Designing a minibinder against the Trinavirus RuvC-like resolvase

The binder covers a mostly helical surface of the RuvC-like resolvase from Trinavirus, where small and nonpolar residues lie among charged side chains, next to a loop. The starting binder has 63 residues in three helices.

Target sequence, possibly a single domain of the protein: MGIDCSTNSLAYGVVEDGKLITHGEIMFYGKDIHARLVDARKKTEANIALFDVDFIVWEQAVMVRSIAVAIKMAEVFGAVKSVILEGSAVHQFTPIQWQEAIGNPVIKGNARKLWAAKRPELKTKSQIDTAVRKYRKQITMDWVEKNYGLKAANDNISDAVAIAHVGHLRLVKKNG

Starting binder: SKKERRELLYYFFLKQDALQILSEAAKTASDDEKKQIQSLMEKIKKAKNAKEVFKLLQDFLNS

This is the structural model for those sequences.
């Protein structure tokens, strides 16, 4: 099972023998952080514990915008992991690792300059950053559609399926 | 018990993820913020349970 977890949700995909078995997204709600953590643990146990999987593949956090987001991520991730990691082997990939494995490497340096030069309407660093992120999300969504036949409702589900794919290749088939 | 095992797992993962994620946030922080993050990380390393780690994180947010 591949997991793309945020402060607000958990997206998942289950891959077996190169086939997408199931996918979904769980939303976390609460009036405060305590209530949200209770909801996250409850929903994760109820929805994820139903899947009998050999491996859980988690996306490791490596880029954080603010300390407040970082703290909330750690709190939510700790709560979710505490209920899903009792019975399955767990592996983590960075975003760079799984994205490179599906042919979606970071667009940086001269490649970024050339990419942006083709799009003169993007005038600020912030505009370029937003557009590159959207472009790269679409690459993952197109890849998941091509390889698993899924037109995902959102990019979180596509990311979770791609993470599950990379976990399947690296851990089950040992295809490196 | 199941409840006790979950709290030990929560402590372990909360501490591990907090230290890793705060370390990433410190890489792009200002010098003043970096010092605050590093001080928090040192306190988290000394924490003995999930309740202590969680309190340290929440106190930092509310400071």

Every structure here, and every gain, loss or tie, is a computed estimate rather than a measurement. Each trial makes one or more swaps in the parent sequence, the best design so far, and is compared with it. Residues belong to the binder unless marked as the target's.

1. F13, in helix 1, rests against target K81 and L85. What does F13D do? Result: The ranking hardly moves. D13 only grazes target F77, G78 and K81, and D17 loses its salt bridge to target K81, yet these losses seem tolerable. The parent sequence stays.

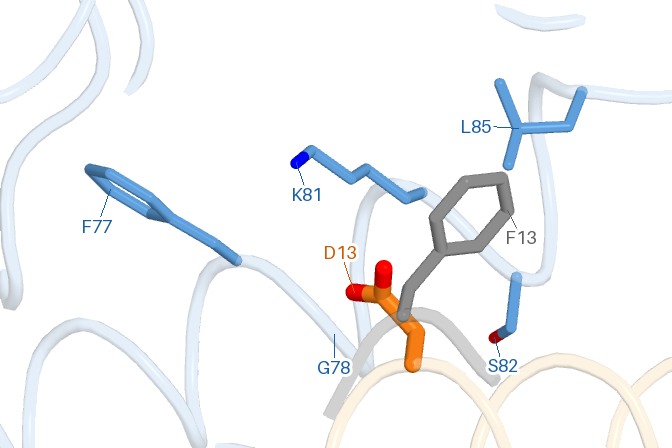
F13D near target F77, K81 and L85, with the old side chain gray, the new one orange and target residues blue. Here and below, any dashes link polar atoms that lie close in one sampled model; the text goes by what most predictions agree on, which may be fewer bonds.

2. In helix 1, R5 brushes target E86, R6 pairs with target E45 and E86 and touches V83, and E24 skims the target loop. How does R5P/R6S/E24Q fare? Result: Predicted affinity holds steady, and the swaps are dropped. Position 6 loses its salt bridges, while Q24 hydrogen-bonds to the backbone of target A61 and M63, possibly compensating.

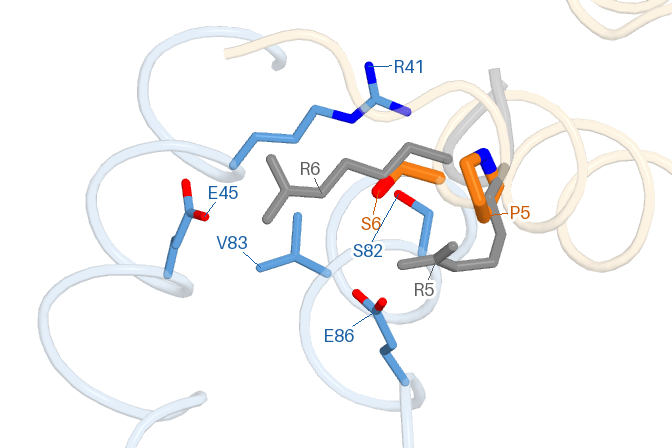
R6S and R5P near target R41, E45, S82, V83 and E86.

3. E33, in helix 2, grazes target I67, while L57, in helix 3, lies against target I71 and E75. What follows from E33N/L57I? Result: The design ranks lower. No reliable binding pose emerges, so contacts cannot explain the loss or assign it to either swap.

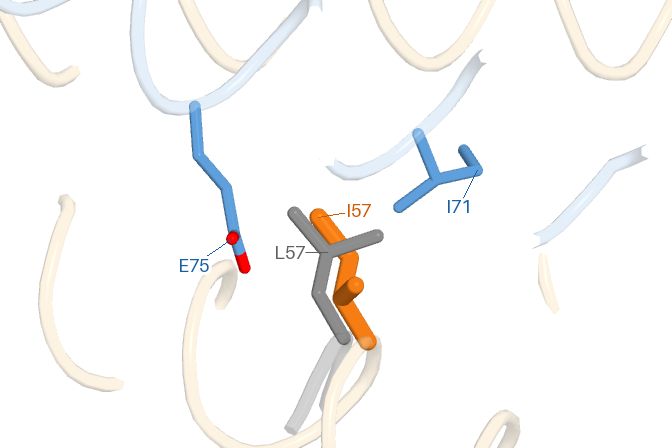
L57I beside target I71 and E75.

4. Y10, in helix 1, covers target G78 and A79, whereas E24 and E33 make only glancing contact. Does Y10D/E24Q/E33D help? Result: Predicted affinity falls, and the binder's placement is uncertain. A short, charged aspartate may cover this small-residue patch poorly, though that swap is not isolated.

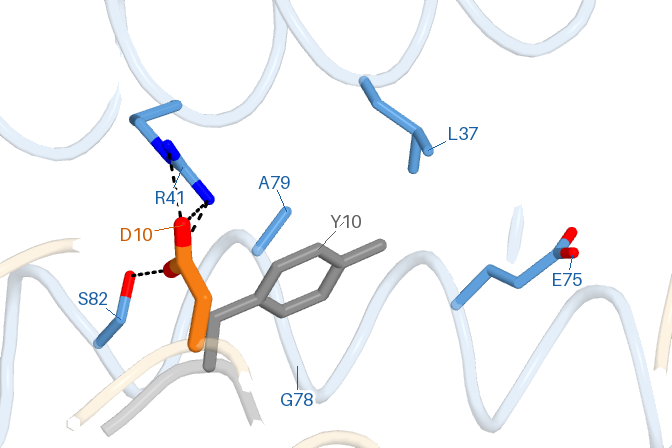
Y10D near target R41, E75, G78 and A79.

5. R6 pairs with target E45 and E86, Q20 hydrogen-bonds to the backbone of target A61, and L57 meets target I71 and E75. Where does R6G/Q20Y/L57P rank? Result: Far lower, without a dependable pose. Proline and glycine both tend to destabilize helices, so the binder's fold may suffer.

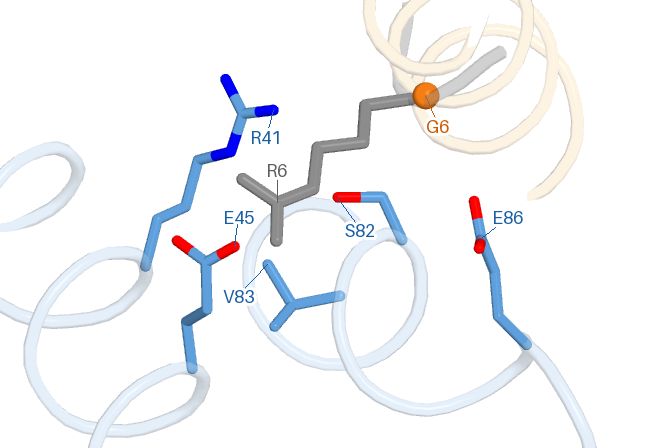
R6G near target E45, V83 and E86.

6. In helix 1, L14 sits against target A74 and E75, and Q20 bonds to target A61. What comes of L14A/Q20M? Result: Predicted affinity falls sharply, and the complex cannot be modelled with confidence. Shortening L14 may leave a gap in the interface, although Q20M could also contribute.

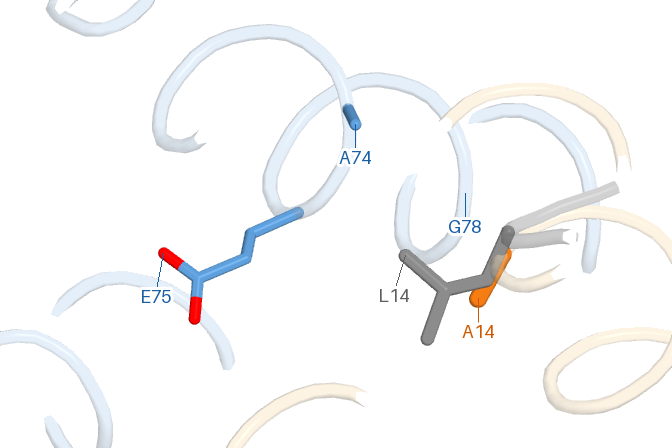
L14A beside target A74, E75 and G78.

7. Q58, in helix 3, hydrogen-bonds to target E75. Does Q58T matter? Result: The design ranks about level and is not kept. The shorter threonine scarcely reaches target E75, suggesting that this bond is dispensable.

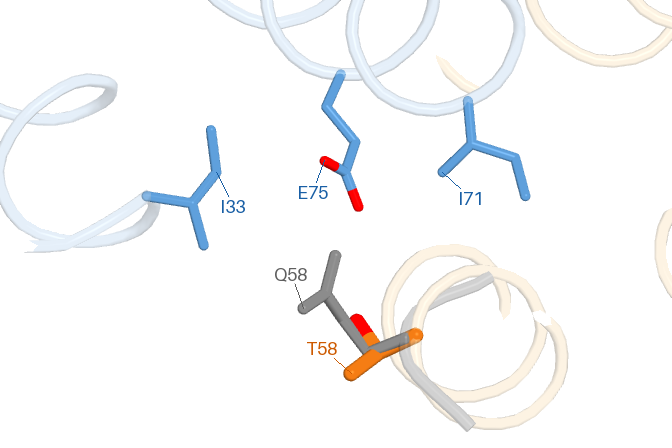
Q58T near target I33, I71 and E75.

8. L22, in helix 1, lightly touches target I67 and I71, and L57 contacts target I71 and E75. How does L22Y/L57I compare? Result: The modelled interface deteriorates badly, leaving no trustworthy pose. Tyrosine may crowd this spot, but L57I also featured in the loss in trial 3.

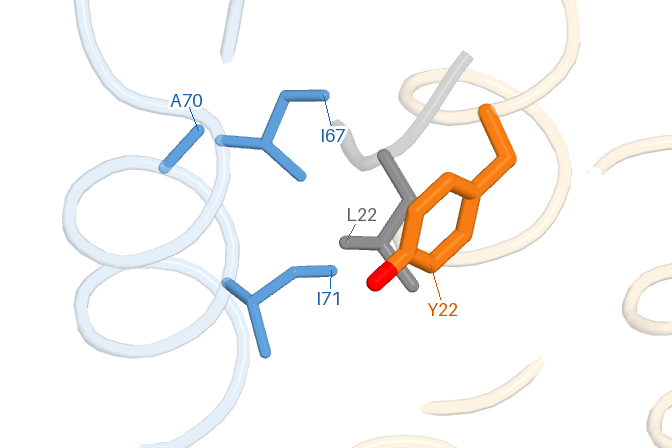
L22Y near target I67, A70 and I71.

9. L14 meets target A74 and E75, while L57 and F60 together cover target I67, I71 and E75. What happens with L14D/L57M/F60M? Result: The design ranks lower. Both methionines retain the old contacts, but D14 shifts to target G78. Replacing leucine with an acid near target E75 is a plausible cause.

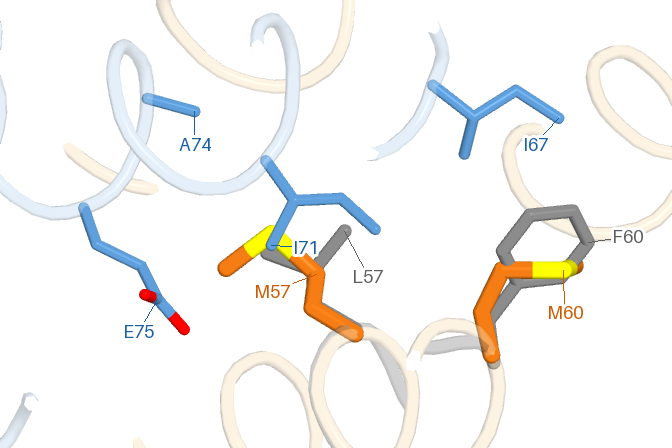
L57M and F60M near target I67, I71, A74 and E75.

10. E24 only skims target loop residues A61, V62 and V64. What does E24L change? Result: Predicted affinity rises, and this becomes the parent sequence. L24 settles against those same residues, whose nonpolar side chains probably suit leucine better than a charged glutamate that prefers water.

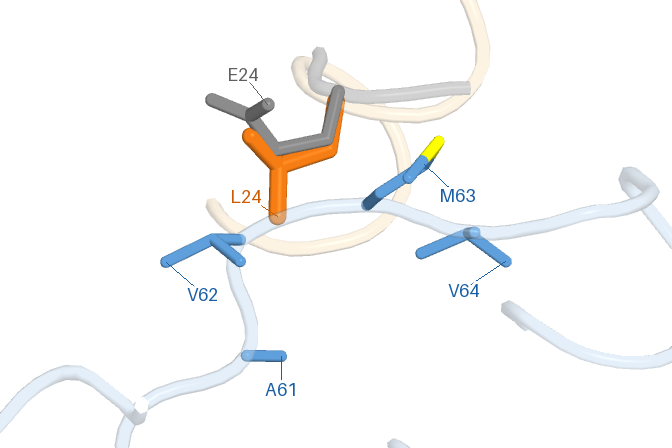
E24L beside target A61, V62, M63 and V64.

11. Y10 lies over target G78 and A79. How does Y10Q perform? Result: The modelled interface deteriorates. Q10 hydrogen-bonds to target R41 and still touches target A79, but leaves target G78. Glycine has no side chain, so a broad ring likely covers it better.

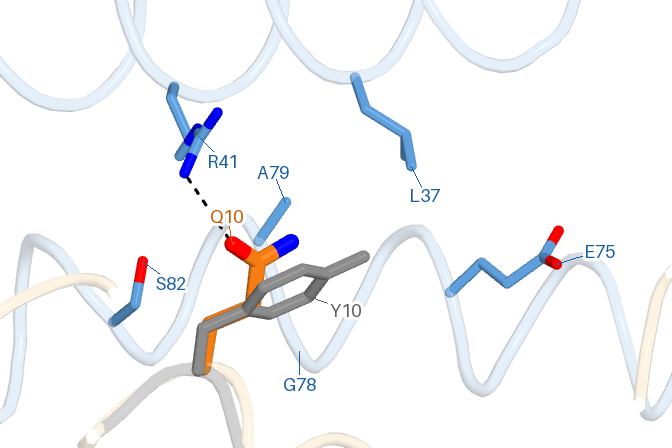
Y10Q near target R41, G78 and A79.

12. R6 now pairs with target E45, L22 grazes target I67, A70 and I71, and L61, in helix 3, contacts target A68 and I71. What does R6K/L22M/L61F yield? Result: Predicted affinity falls steeply. K6 and F61 keep their predecessors' partners, and M22 rests on target A70 and I71. L14 loses target E75 and D17 loses target A74, but the contacts hardly explain so large a drop.

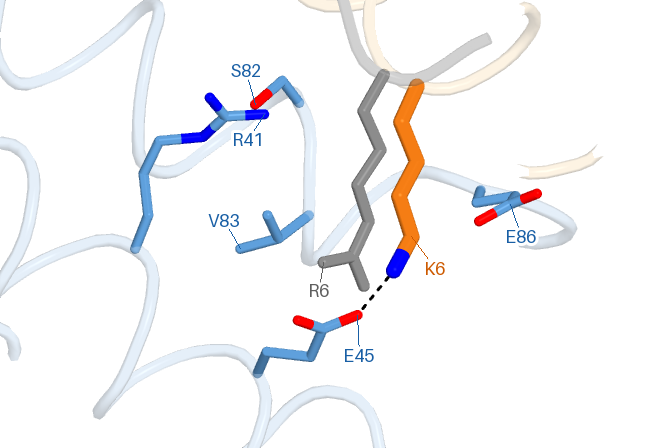
R6K near target R41, E45 and E86.

13. R5 now forms a salt bridge with target E86, and L57 leans on target I71. What is the effect of R5H/L57W? Result: The design ranks much lower and has no credible pose. Tryptophan may be too bulky here, and mostly uncharged histidine is a poor partner for glutamate.

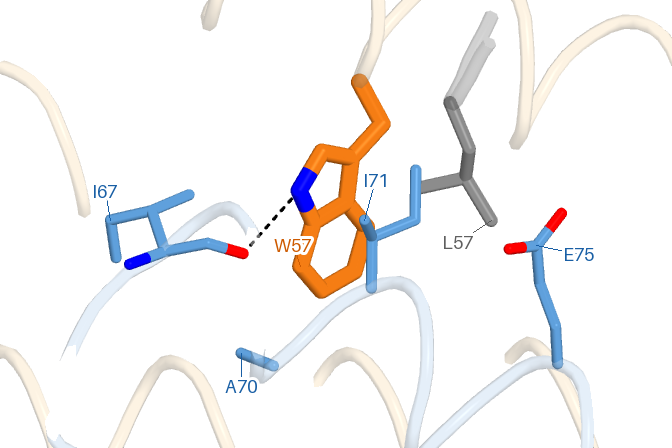
L57W near target I67, A70, I71 and E75.

14. R6 pairs with target E45, while Q20 now lacks a stable contact. How does R6Y/Q20Y fare? Result: The modelled interface improves, and both swaps join the parent sequence. Y6 lies against target R41, S82 and V83. Y20 rests on target Q60 and hydrogen-bonds to the backbone of target A61. The rings probably bury more surface, though their separate shares are unknown.

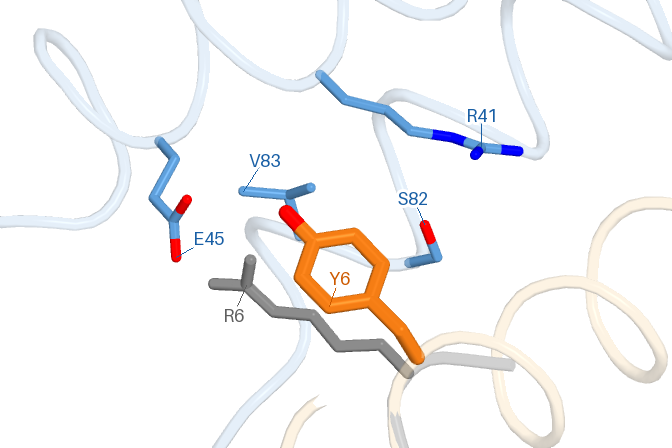
R6Y near target R41, E45, S82 and V83.

15. T28, late in helix 1, just reaches target V64. What does T28V do? Result: Predicted affinity is essentially unchanged, so T28 stays. Valine makes the same faint contact, perhaps too peripheral to matter.

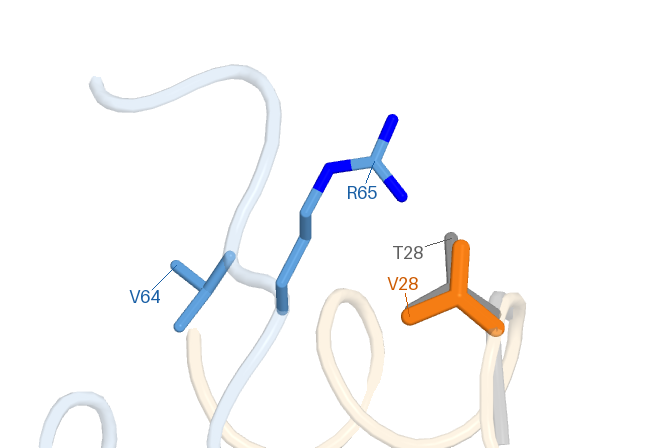
T28V beside target V64 and R65.

16. In helix 1, Y6 contacts target R41, S82 and V83, and I21 nestles among target A70, M73, A74 and F77. Where does Y6K/I21V rank? Result: Lower. K6 regains a salt bridge to target E45 but gives up the ring's contacts, and V21 retains only target A70. Reduced packing at either site could be responsible.

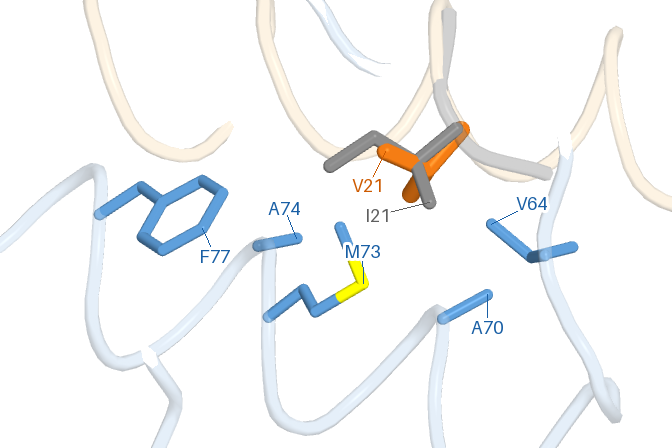
I21V near target A70, M73, A74 and F77.

17. Y10 covers target G78 and A79, F13 meets target K81, S82 and L85, and I21 faces target A70, M73, A74 and F77. What follows from Y10F/F13Y/I21L? Result: Predicted affinity rises, and all three swaps are carried forward. Their partners are unchanged, except that Y13 leaves target S82. A subtly better fit is possible, but the contacts do not explain the gain.

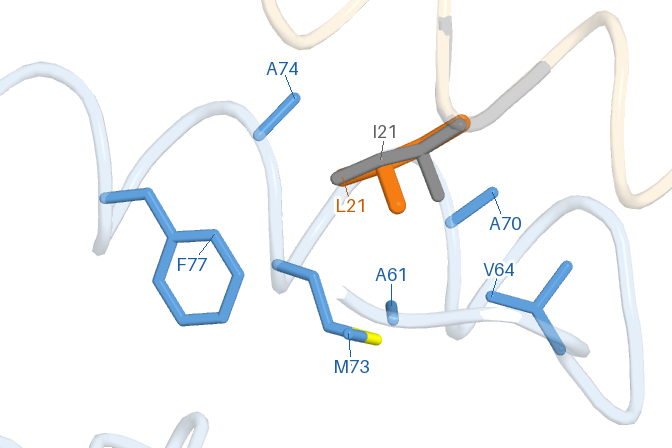
I21L near target A70, M73, A74 and F77.

18. L57 rests on target I71. How does L57V compare? Result: It ranks about the same, and leucine is retained. V57 touches target I71 and E75, so a smaller side chain can apparently serve here.

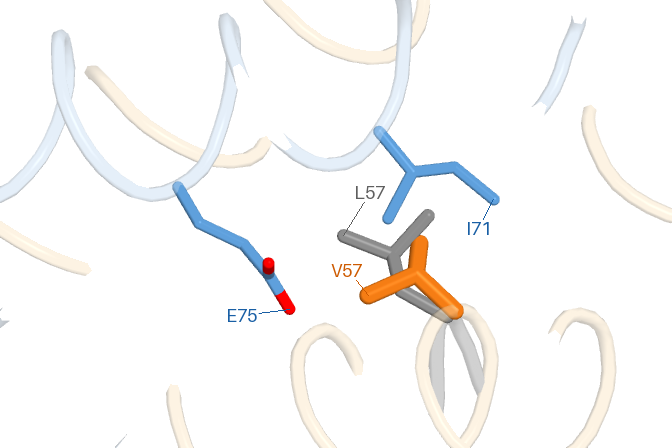
L57V beside target I71 and E75.

19. L9, in helix 1, touches target S82. What comes of L9R? Result: Predicted affinity stays level, and the swap is not adopted. R9 hydrogen-bonds to the backbone of target S82 and pairs with target E86, while Y6 trades target R41 and S82 for E45. Competition from water may limit what these polar contacts add.

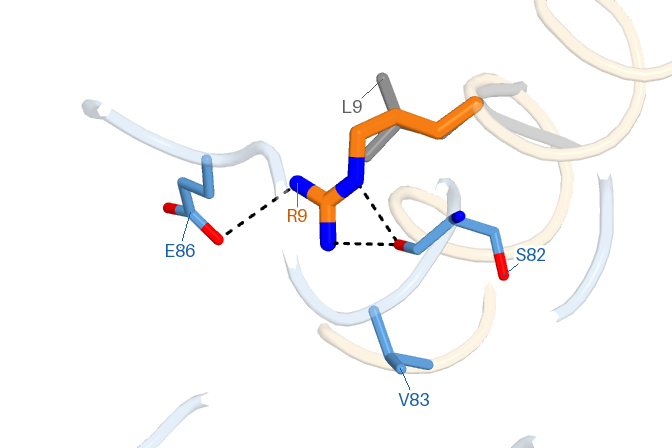
L9R near target S82, V83 and E86.

The best design carries R6Y/Y10F/F13Y/Q20Y/I21L/E24L. It ranks far higher than the start, and its interface is predicted with confidence.

Final binder: SKKERYELLFYFYLKQDALYLLSLAAKTASDDEKKQIQSLMEKIKKAKNAKEVFKLLQDFLNS

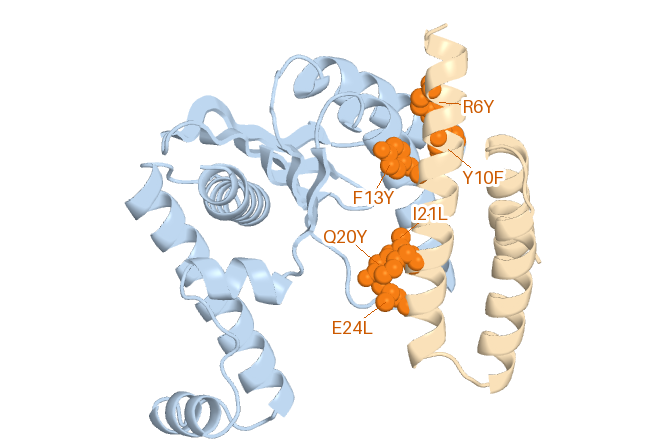
The final complex, with the target pale blue, the binder pale orange and side chains that differ from the start as orange spheres.

The predictions favor broad aromatic and nonpolar coverage from helix 1. That means a ring at position 10 over target G78 and A79, leucine at 14 against target A74 and E75, leucine at 21 beside target M73 and F77, and leucine at 24 on the target loop. Tyrosines at 6, 13 and 20 extend the coverage, although only E24L shows a gain in isolation. Helix 3 adds F54 against target L37, and L57, F60 and L61 around target I67 and I71.

Salt bridges from K2, R5 and D17 accompany this packing, but extra polar contacts bring little predicted benefit, and positions 9, 13, 28 and 58 tolerate the swaps tried. The models disfavor losing the ring at 10. On the less certain evidence of combined swaps, they also argue against shrinking 14 or 21, enlarging 22 or 61, and placing proline, tryptophan or isoleucine at 57.